Student: The target is a flavodoxin-like domain-containing protein from Oceanospirillales, with this sequence: MAQIKIVVGSTYGNASQIAEDCAEQLQKMGHETDFLSEPTYEQVIDKPDVILICTSTVGQGEVPTNLMPLYCKLKDHQPDFSQVRFGLIALGDSSYETYAEGGKLMNELMRDLNAKPVGQALFIDSCETPDPDEAAASWVDEWSTKL

The starting minibinder is: SEAIRRKLRKLQKLERNIRKAIPKEQEYLRKAEEAGEEAEAAVIREVLVELQEDLRRTIAEREQAERELAAANQ

This is the structural model for those sequences.
């Protein structure tokens, strides 16, 4: 059983819906989840164990607005996440050059903070992924076994 | 007709989500402006432009899907 902070970056609601479904699934599997739809630095640094990031991309490859304060504070304060494990679900549209760049920014940041990736990141492409909900559910199932 | 109904449901959900997102982004913009974070404010202004354009496009597509469904039921 892990303590999982679910960190959401969402503008159109798609990432948030996927994150909600993942939180529900992880709870049914026996994990404790803390669903952070408006994540703050203080919430994230409070005894972090596992962080699951589910984010889309906005603008010219930026993180969504609700995630931006957390991203900036983590970059600025540089907490040591060497005891933190993390996962990533990145949403994007591969028809755009900045596809999933918000997720890539978060991946780079977590690695810069020494967090330990668990498994492979999931990239959900609105153009190529036929069933995003099923892809996320299957991914979380496998991902959680590696915690 | 099933395909049209599925498309219509997707468009209706997207429209609702955009209508919820706009006031949230407007509040984020006000906060960024109050804090003097001009780079962040500029990004949020671009997001709002995109949301308004997406809303107009989604409404047009929803209305077209409604016309197609009505025609299919004749």
């Amino acid at each position: 059983m892990a303590q999982i902070k679910i960190v959401v970056g969402s503008t159109y609601g798609n990432a948030s819906q996927i994150a909600e479904d993942c939180a529900e699934q992880l709870q049914k599997m026996g994990h404790e989840t803390d669903f952070l739809s408006e994540p703050t630095y203080e919430q994230v640094i409070d005894k972090p164990d596992v962080i699951l990031i589910c984010t889309s991309t906005v603008g010219q490859g930026e993180v969504p607005t609700n995630l931006m304060p957390l991203y900036c504070k983590l970059k600025d304060h540089q907490p040591d996440f060497s005891q933190v494990r993390f996962g990533l679900i990145a949403l994007g549209d591969s028809s755009y050059e900045t596809y999933a760049e918000g997720g890539k920014l978060m991946n780079e940041l977590m690695r810069d903070l020494n967090a330990k990736p668990v498994g492979q990141a999931l990239f959900i492409d609105s153009c190529e992924t036929p069933d995003p909900d099923e892809a996320a559910a299957s991914w979380v199932d496998e991902w959680s076994t590696k915690l | 007709s099933e395909a049209i109904r599925r498309k219509l449901r997707k468009l209706q959900k997207l429209e609702r989500n955009i209508r919820k997102a706009i006031p949230k982004e407007q509040e984020y913009l006000r906060k960024a402006e109050e804090a003097g974070e001009e780079a962040e404010a500029a990004v949020i202004r671009e997001v709002l432009v995109e949301l308004q354009e997406d809303l107009r496009r989604t409404i047009a597509e929803r209305e077209q899907a409604e016309r197609e469904l009505a025609a299919a039921n004749q």

All structures and effects on binding here are computed predictions, not measurements.

The first round swaps I18F and Y28R into the binder. Is that likely to strengthen binding?

Tutor: No, it is predicted to weaken it. Binder Ile18 rests on target Tyr12, while binder Tyr28 hydrogen-bonds to target Glu38 and lies against Thr65 and Asn66. The variant cannot be placed reliably on the target. Either swap could disturb the fit, and neither is kept.

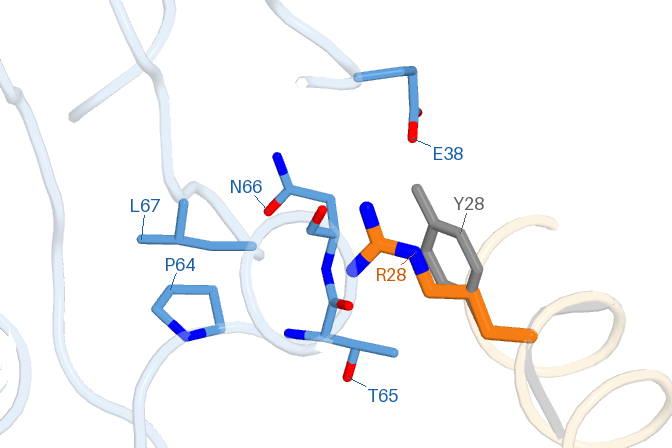
Y28R is laid onto the earlier design's pose, with the old side chain gray, the new one orange, and target residues including Glu38, Thr65 and Asn66 blue. Throughout, dashed lines are the polar contacts of just the one model drawn; the discussion ignores those that don't recur across predictions.

Student: Is E40F an improvement or a regression over the starting design?

Tutor: A predicted improvement, and it is kept. Binder Glu40, on the second helix, touches only target Met68, whereas phenylalanine covers Thr65, Met68 and Pro69. This largely nonpolar patch probably suits an aromatic ring better than a carboxylate.

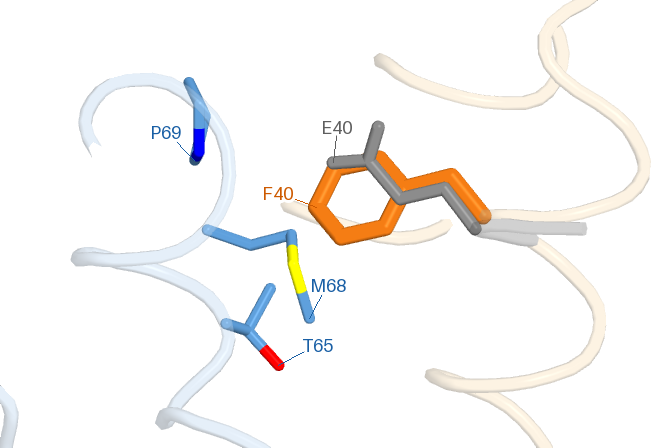
E40F is shown with target Thr65, Met68 and Pro69.

Student: Assume V43I and E46R are introduced together. Is binding predicted to drop?

Tutor: No, it is predicted to rise, so both carry forward. Neither binder position has a steady contact just beforehand. Afterwards, Ile43 leans on target Glu62 and Arg46 forms a salt bridge with it. Replacing a negative charge with a positive one beside an acid is a plausible reason, though this round cannot separate the swaps.

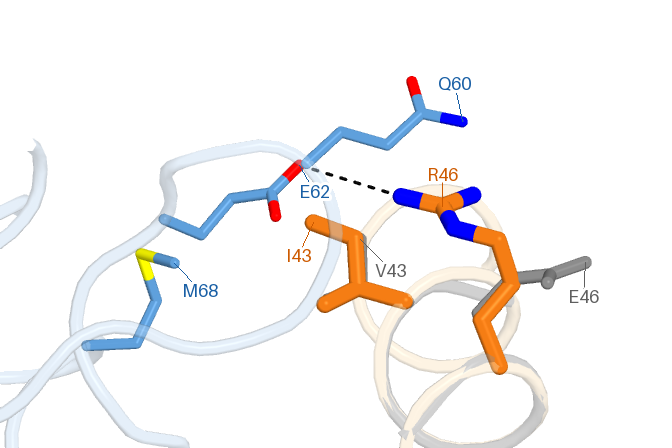
V43I and E46R are shown with target Gln60, Glu62 and Met68.

Student: E50Y would impair recognition of the target. True?

Tutor: Not true; predicted recognition improves, and the swap stays. Binder Glu50 only grazes target Tyr12 and Gly59, while tyrosine settles against Gly59 and Tyr96. Glycine leaves its backbone exposed, which may give the ring a flat seat. Binder Arg57 also gains a hydrogen bond to target Tyr96.

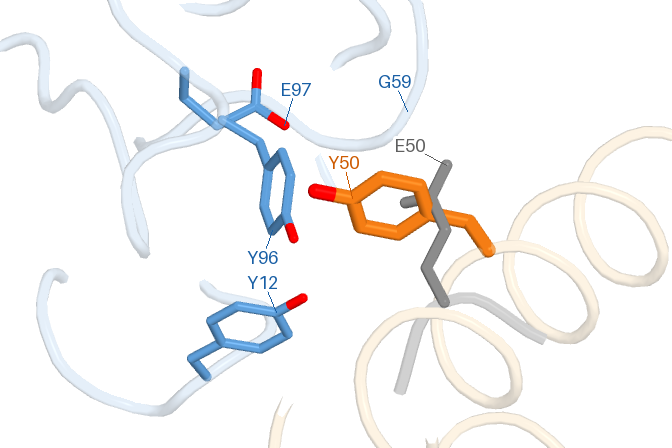
E50Y is shown with target Tyr12, Gly59 and Tyr96.

Student: Does A21N reduce how well the binder holds onto the target?

Tutor: Yes, the predicted hold is greatly reduced, so alanine stays. Binder Ala21, on the first helix, sits just within reach of target Thr11 and Tyr12. With asparagine, no dependable bound arrangement emerges. The space is probably too tight for a larger, polar group.

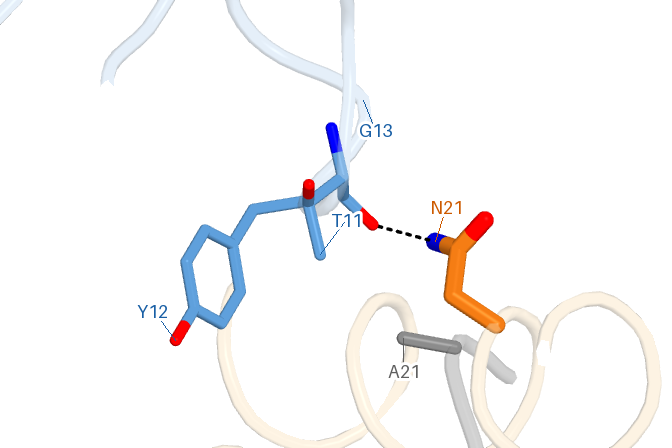
A21N is shown with target Thr11, Tyr12 and Gly13.

Student: After Y50D and D54I, does the binder bind more or less avidly?

Tutor: Far less avidly, by prediction, and both are dropped. The binder gives up the ring lying on target Gly59 and Tyr96, along with the aspartate that hydrogen-bonds to target Tyr12. Its placement becomes uncertain, and the damage cannot be divided between the swaps.

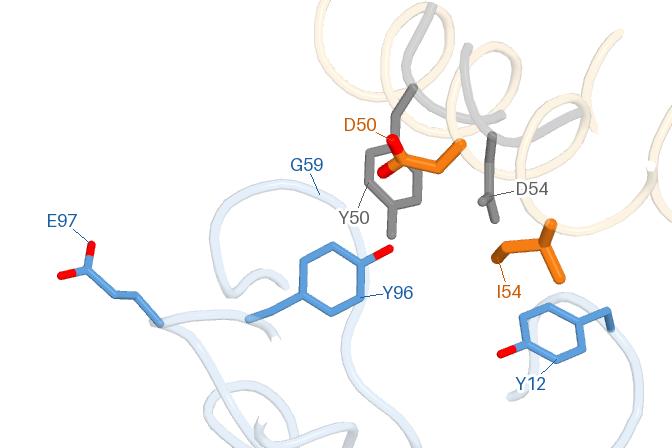
Y50D and D54I are shown with target Tyr12, Gly59 and Tyr96.

Student: Is E25I likely to strengthen binding?

Tutor: No, it is predicted to weaken it severely, so glutamate stays. Binder Glu25 hydrogen-bonds to target Thr65. An isoleucine side chain cannot do that, and the variant has no trustworthy docked position. This suggests that the threonine needs a polar partner here.

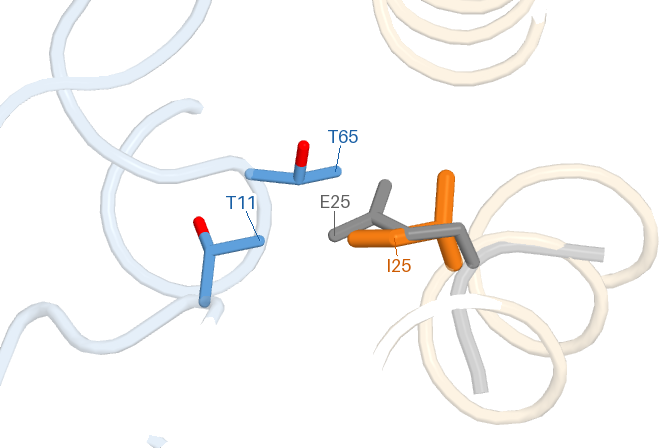
E25I is shown with target Thr11 and Thr65.

Student: Is Y28R with R57L an improvement or a regression over the best design so far?

Tutor: A large predicted regression, and neither is kept. Binder Arg28 replaces the tyrosine's hydrogen bond to target Glu38 with a salt bridge, still touches Thr65 and Asn66, and adds a hydrogen bond to Thr65. Binder Ile43 also picks up target Met68, but Leu57 loses the arginine's bond to target Tyr96. These contacts do not readily explain so large a fall, and either swap may contribute.

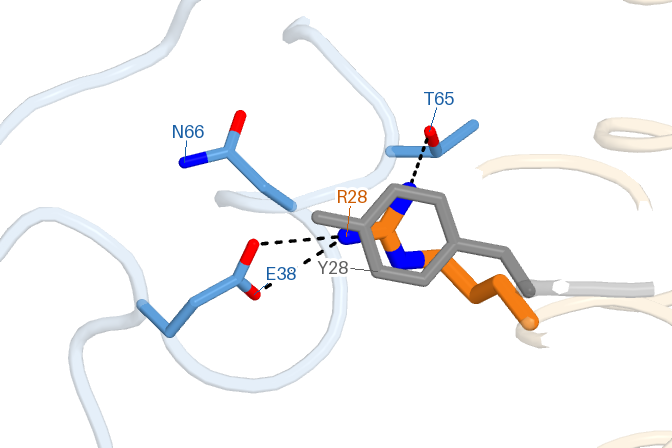
Y28R is shown with target Glu38, Thr65 and Asn66.

Student: Assume R57I is introduced alone. Is binding predicted to drop?

Tutor: Yes, it is predicted to drop, so arginine stays. Binder Arg57 hydrogen-bonds to target Tyr96, while the shorter, nonpolar isoleucine finds no lasting partner. Reach and polarity seem useful here, which may also account for part of the previous round's loss.

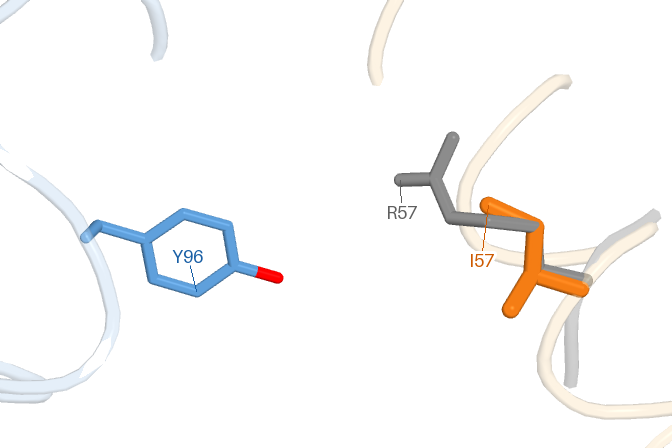
R57I is shown with target Tyr96.

Student: V47H would impair recognition of the target. True?

Tutor: Not true; recognition is predicted to improve, making this the best design so far. Binder Val47 sits against target Val58. Histidine keeps that contact and adds hydrogen bonds to target Glu62 and Thr65, so its compact ring seems to serve both nonpolar and polar neighbours. Elsewhere, binder Ala21, Glu25 and Ile43 gain packing against target Tyr12, Thr65 and Met68, respectively.

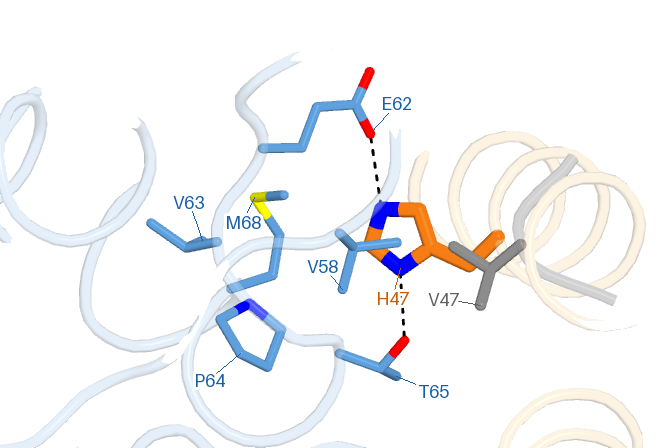
V47H is shown with target residues including Val58, Glu62 and Thr65.

Student: Does D54Y reduce how well the binder holds on?

Tutor: Yes, the modelled hold is reduced, and aspartate stays. Binder Asp54 hydrogen-bonds to target Tyr12. Tyrosine instead lies against Tyr12 and Tyr96 and bonds to target Asp93. Binder Tyr50 gains contact with target Tyr96, while binder Glu25 loses its packing against target Thr65. The added contacts apparently do not repay the lost ones.

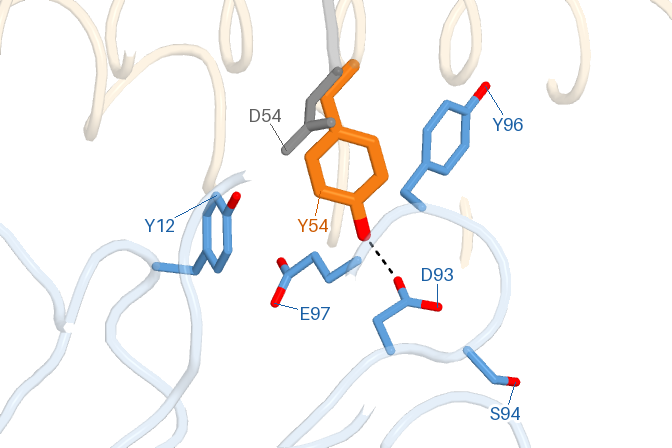
D54Y is shown with target Tyr12, Asp93 and Tyr96.

Student: After E25L and Y50W, is binding more or less avid?

Tutor: Much less avid in the prediction, so both are discarded. Beforehand, binder Glu25 touches and hydrogen-bonds to target Thr65, and binder Tyr50 now rests on target Val58 and Gly59. The variant has no reliable placement. Leucine removes the same polar group as E25I, but tryptophan's bulk could also be responsible.

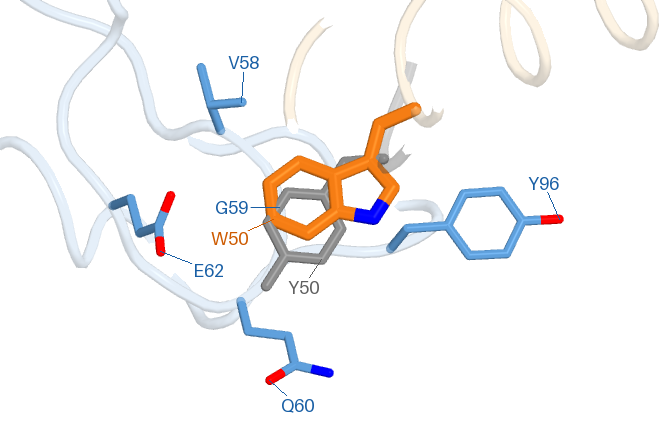
Y50W is shown with target residues including Val58, Gly59 and Tyr96.

Student: Is I43V likely to strengthen binding?

Tutor: No, it is predicted to be about neutral, and isoleucine stays. Binder Ile43 meets target Met68, whereas valine only brushes Glu62 and Met68. The extra carbon seems to matter little, which points to E46R as the likelier source of their earlier joint gain.

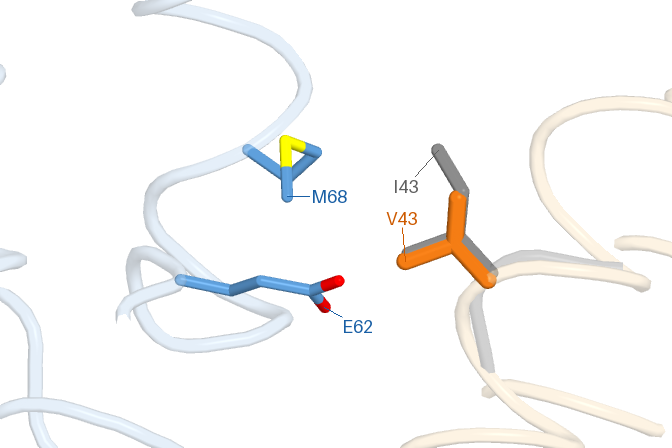
I43V is shown with target Glu62 and Met68.

Student: Is Y50N an improvement or a regression over the best design so far?

Tutor: A large computed regression, and it is not kept. Binder Tyr50 covers target Val58 and Gly59, but asparagine scarcely reaches Gly59. Binder Ala21 and Ile43 also lose their packing against target Tyr12 and Met68, respectively, so the ring may help seat both helices.

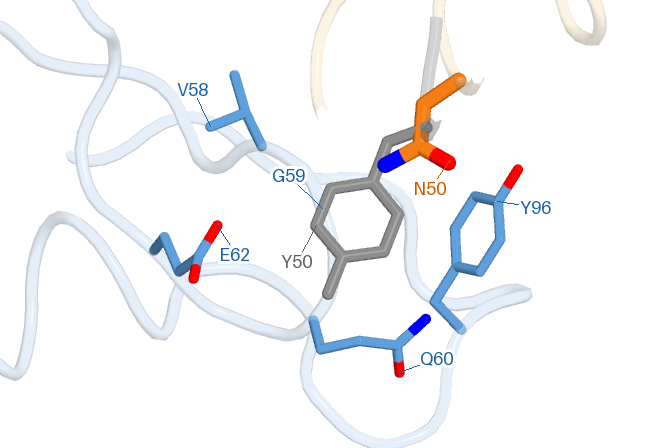
Y50N is shown with target residues including Val58 and Gly59.

Student: Assume H47Y is introduced. Is binding predicted to drop?

Tutor: Yes, a drop is predicted, so histidine stays. Binder Tyr47 touches target Val58, Glu62, Pro64 and Thr65, and hydrogen-bonds to Glu62 and the Val63 backbone. However, histidine's bond to Thr65 disappears, as does the packing of binder Glu25 on Thr65 and binder Ile43 on target Met68. The larger ring may make room for itself at its neighbours' expense.

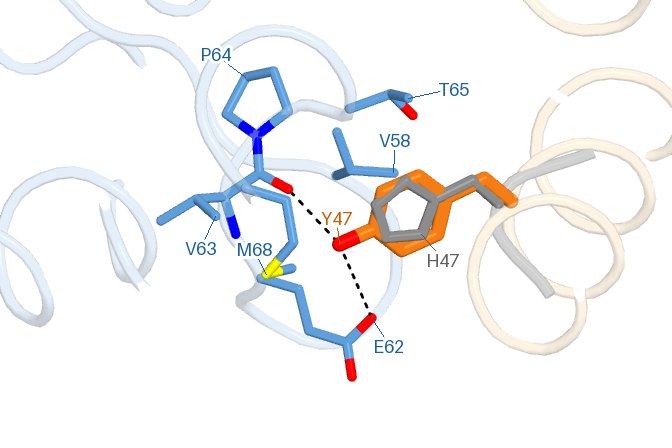
H47Y is shown with target Val58, Glu62, Val63, Pro64 and Thr65.

Student: V49A would impair recognition of the target. True?

Tutor: Not true; predicted recognition stays about level, and valine remains. Neither side chain at binder position 49 makes lasting contact with the target, which is presumably why trimming it changes little.

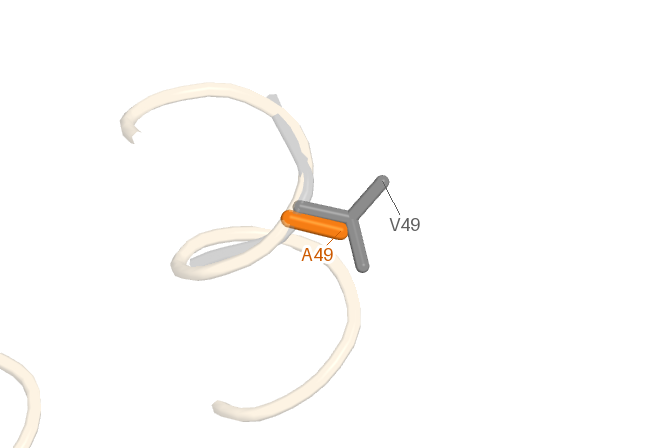
V49A is shown with no target residue close enough to draw.

Student: Does Y50Q reduce how well the binder holds onto the target?

Tutor: Yes, the predicted hold falls sharply, so tyrosine stays. Glutamine is longer than asparagine, yet it too only skims target Gly59 and gives up Val58. Binder Ala21 and Ile43 again lose their packing against target Tyr12 and Met68. A flexible amide apparently cannot replace the broad ring.

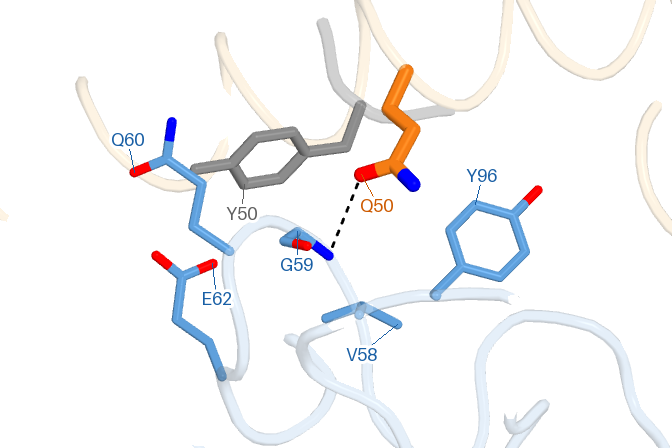
Y50Q is shown with target residues including Val58 and Gly59.

Student: Which design is best overall?

Tutor: The one carrying E40F, V43I, E46R, V47H and E50Y, which is predicted to bind far better than the start. Its sequence is: SEAIRRKLRKLQKLERNIRKAIPKEQEYLRKAEEAGEEAFAAIIRRHLVYLQEDLRRTIAEREQAERELAAANQ

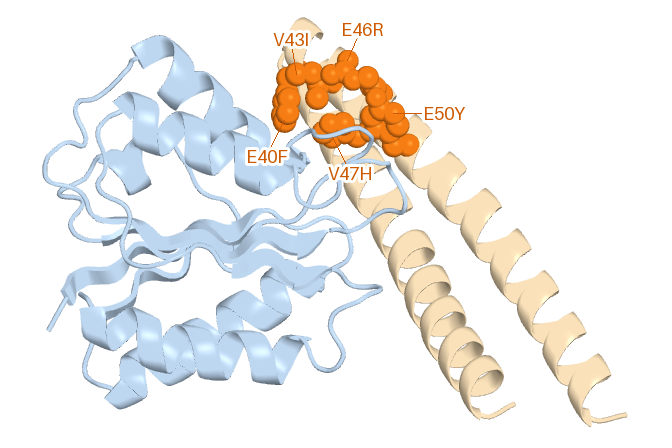
The whole final complex is shown with the target pale blue, the binder pale orange, and side chains that differ from the start as orange spheres.

Student: What does this target want from a binder?

Tutor: The predictions favor aromatic rings on its nonpolar patches, with binder Phe40 over target Met68 and Pro69, and binder Tyr50 over target Val58 and Gly59. Between them, they favor a compact, hydrogen-bonding histidine at binder position 47, facing target Glu62 and Thr65, and probably a positive charge at 46 to pair with Glu62. Target Tyr12 is surrounded by binder Leu14, Asn17, Ile18, Leu51 and a small Ala21, while binder Ile44 rests on target Thr65.

They also favor keeping polar partners: binder Glu25 for target Thr65, and binder Asp54 for target Tyr12. Arginine beats isoleucine at binder position 57, although its bond to target Tyr96 is not a steady feature of the final complex. Binder Tyr28, bonded to target Glu38, seems worth keeping, but its replacement appears only alongside other swaps. Positions 43 and 49 tolerate the modest trims tried.

The predictions argue against nonpolar residues at binder position 25, asparagine at 21, smaller polar residues at 50, and tyrosine at 47 or 54, where touching more of the target comes with weaker predicted binding.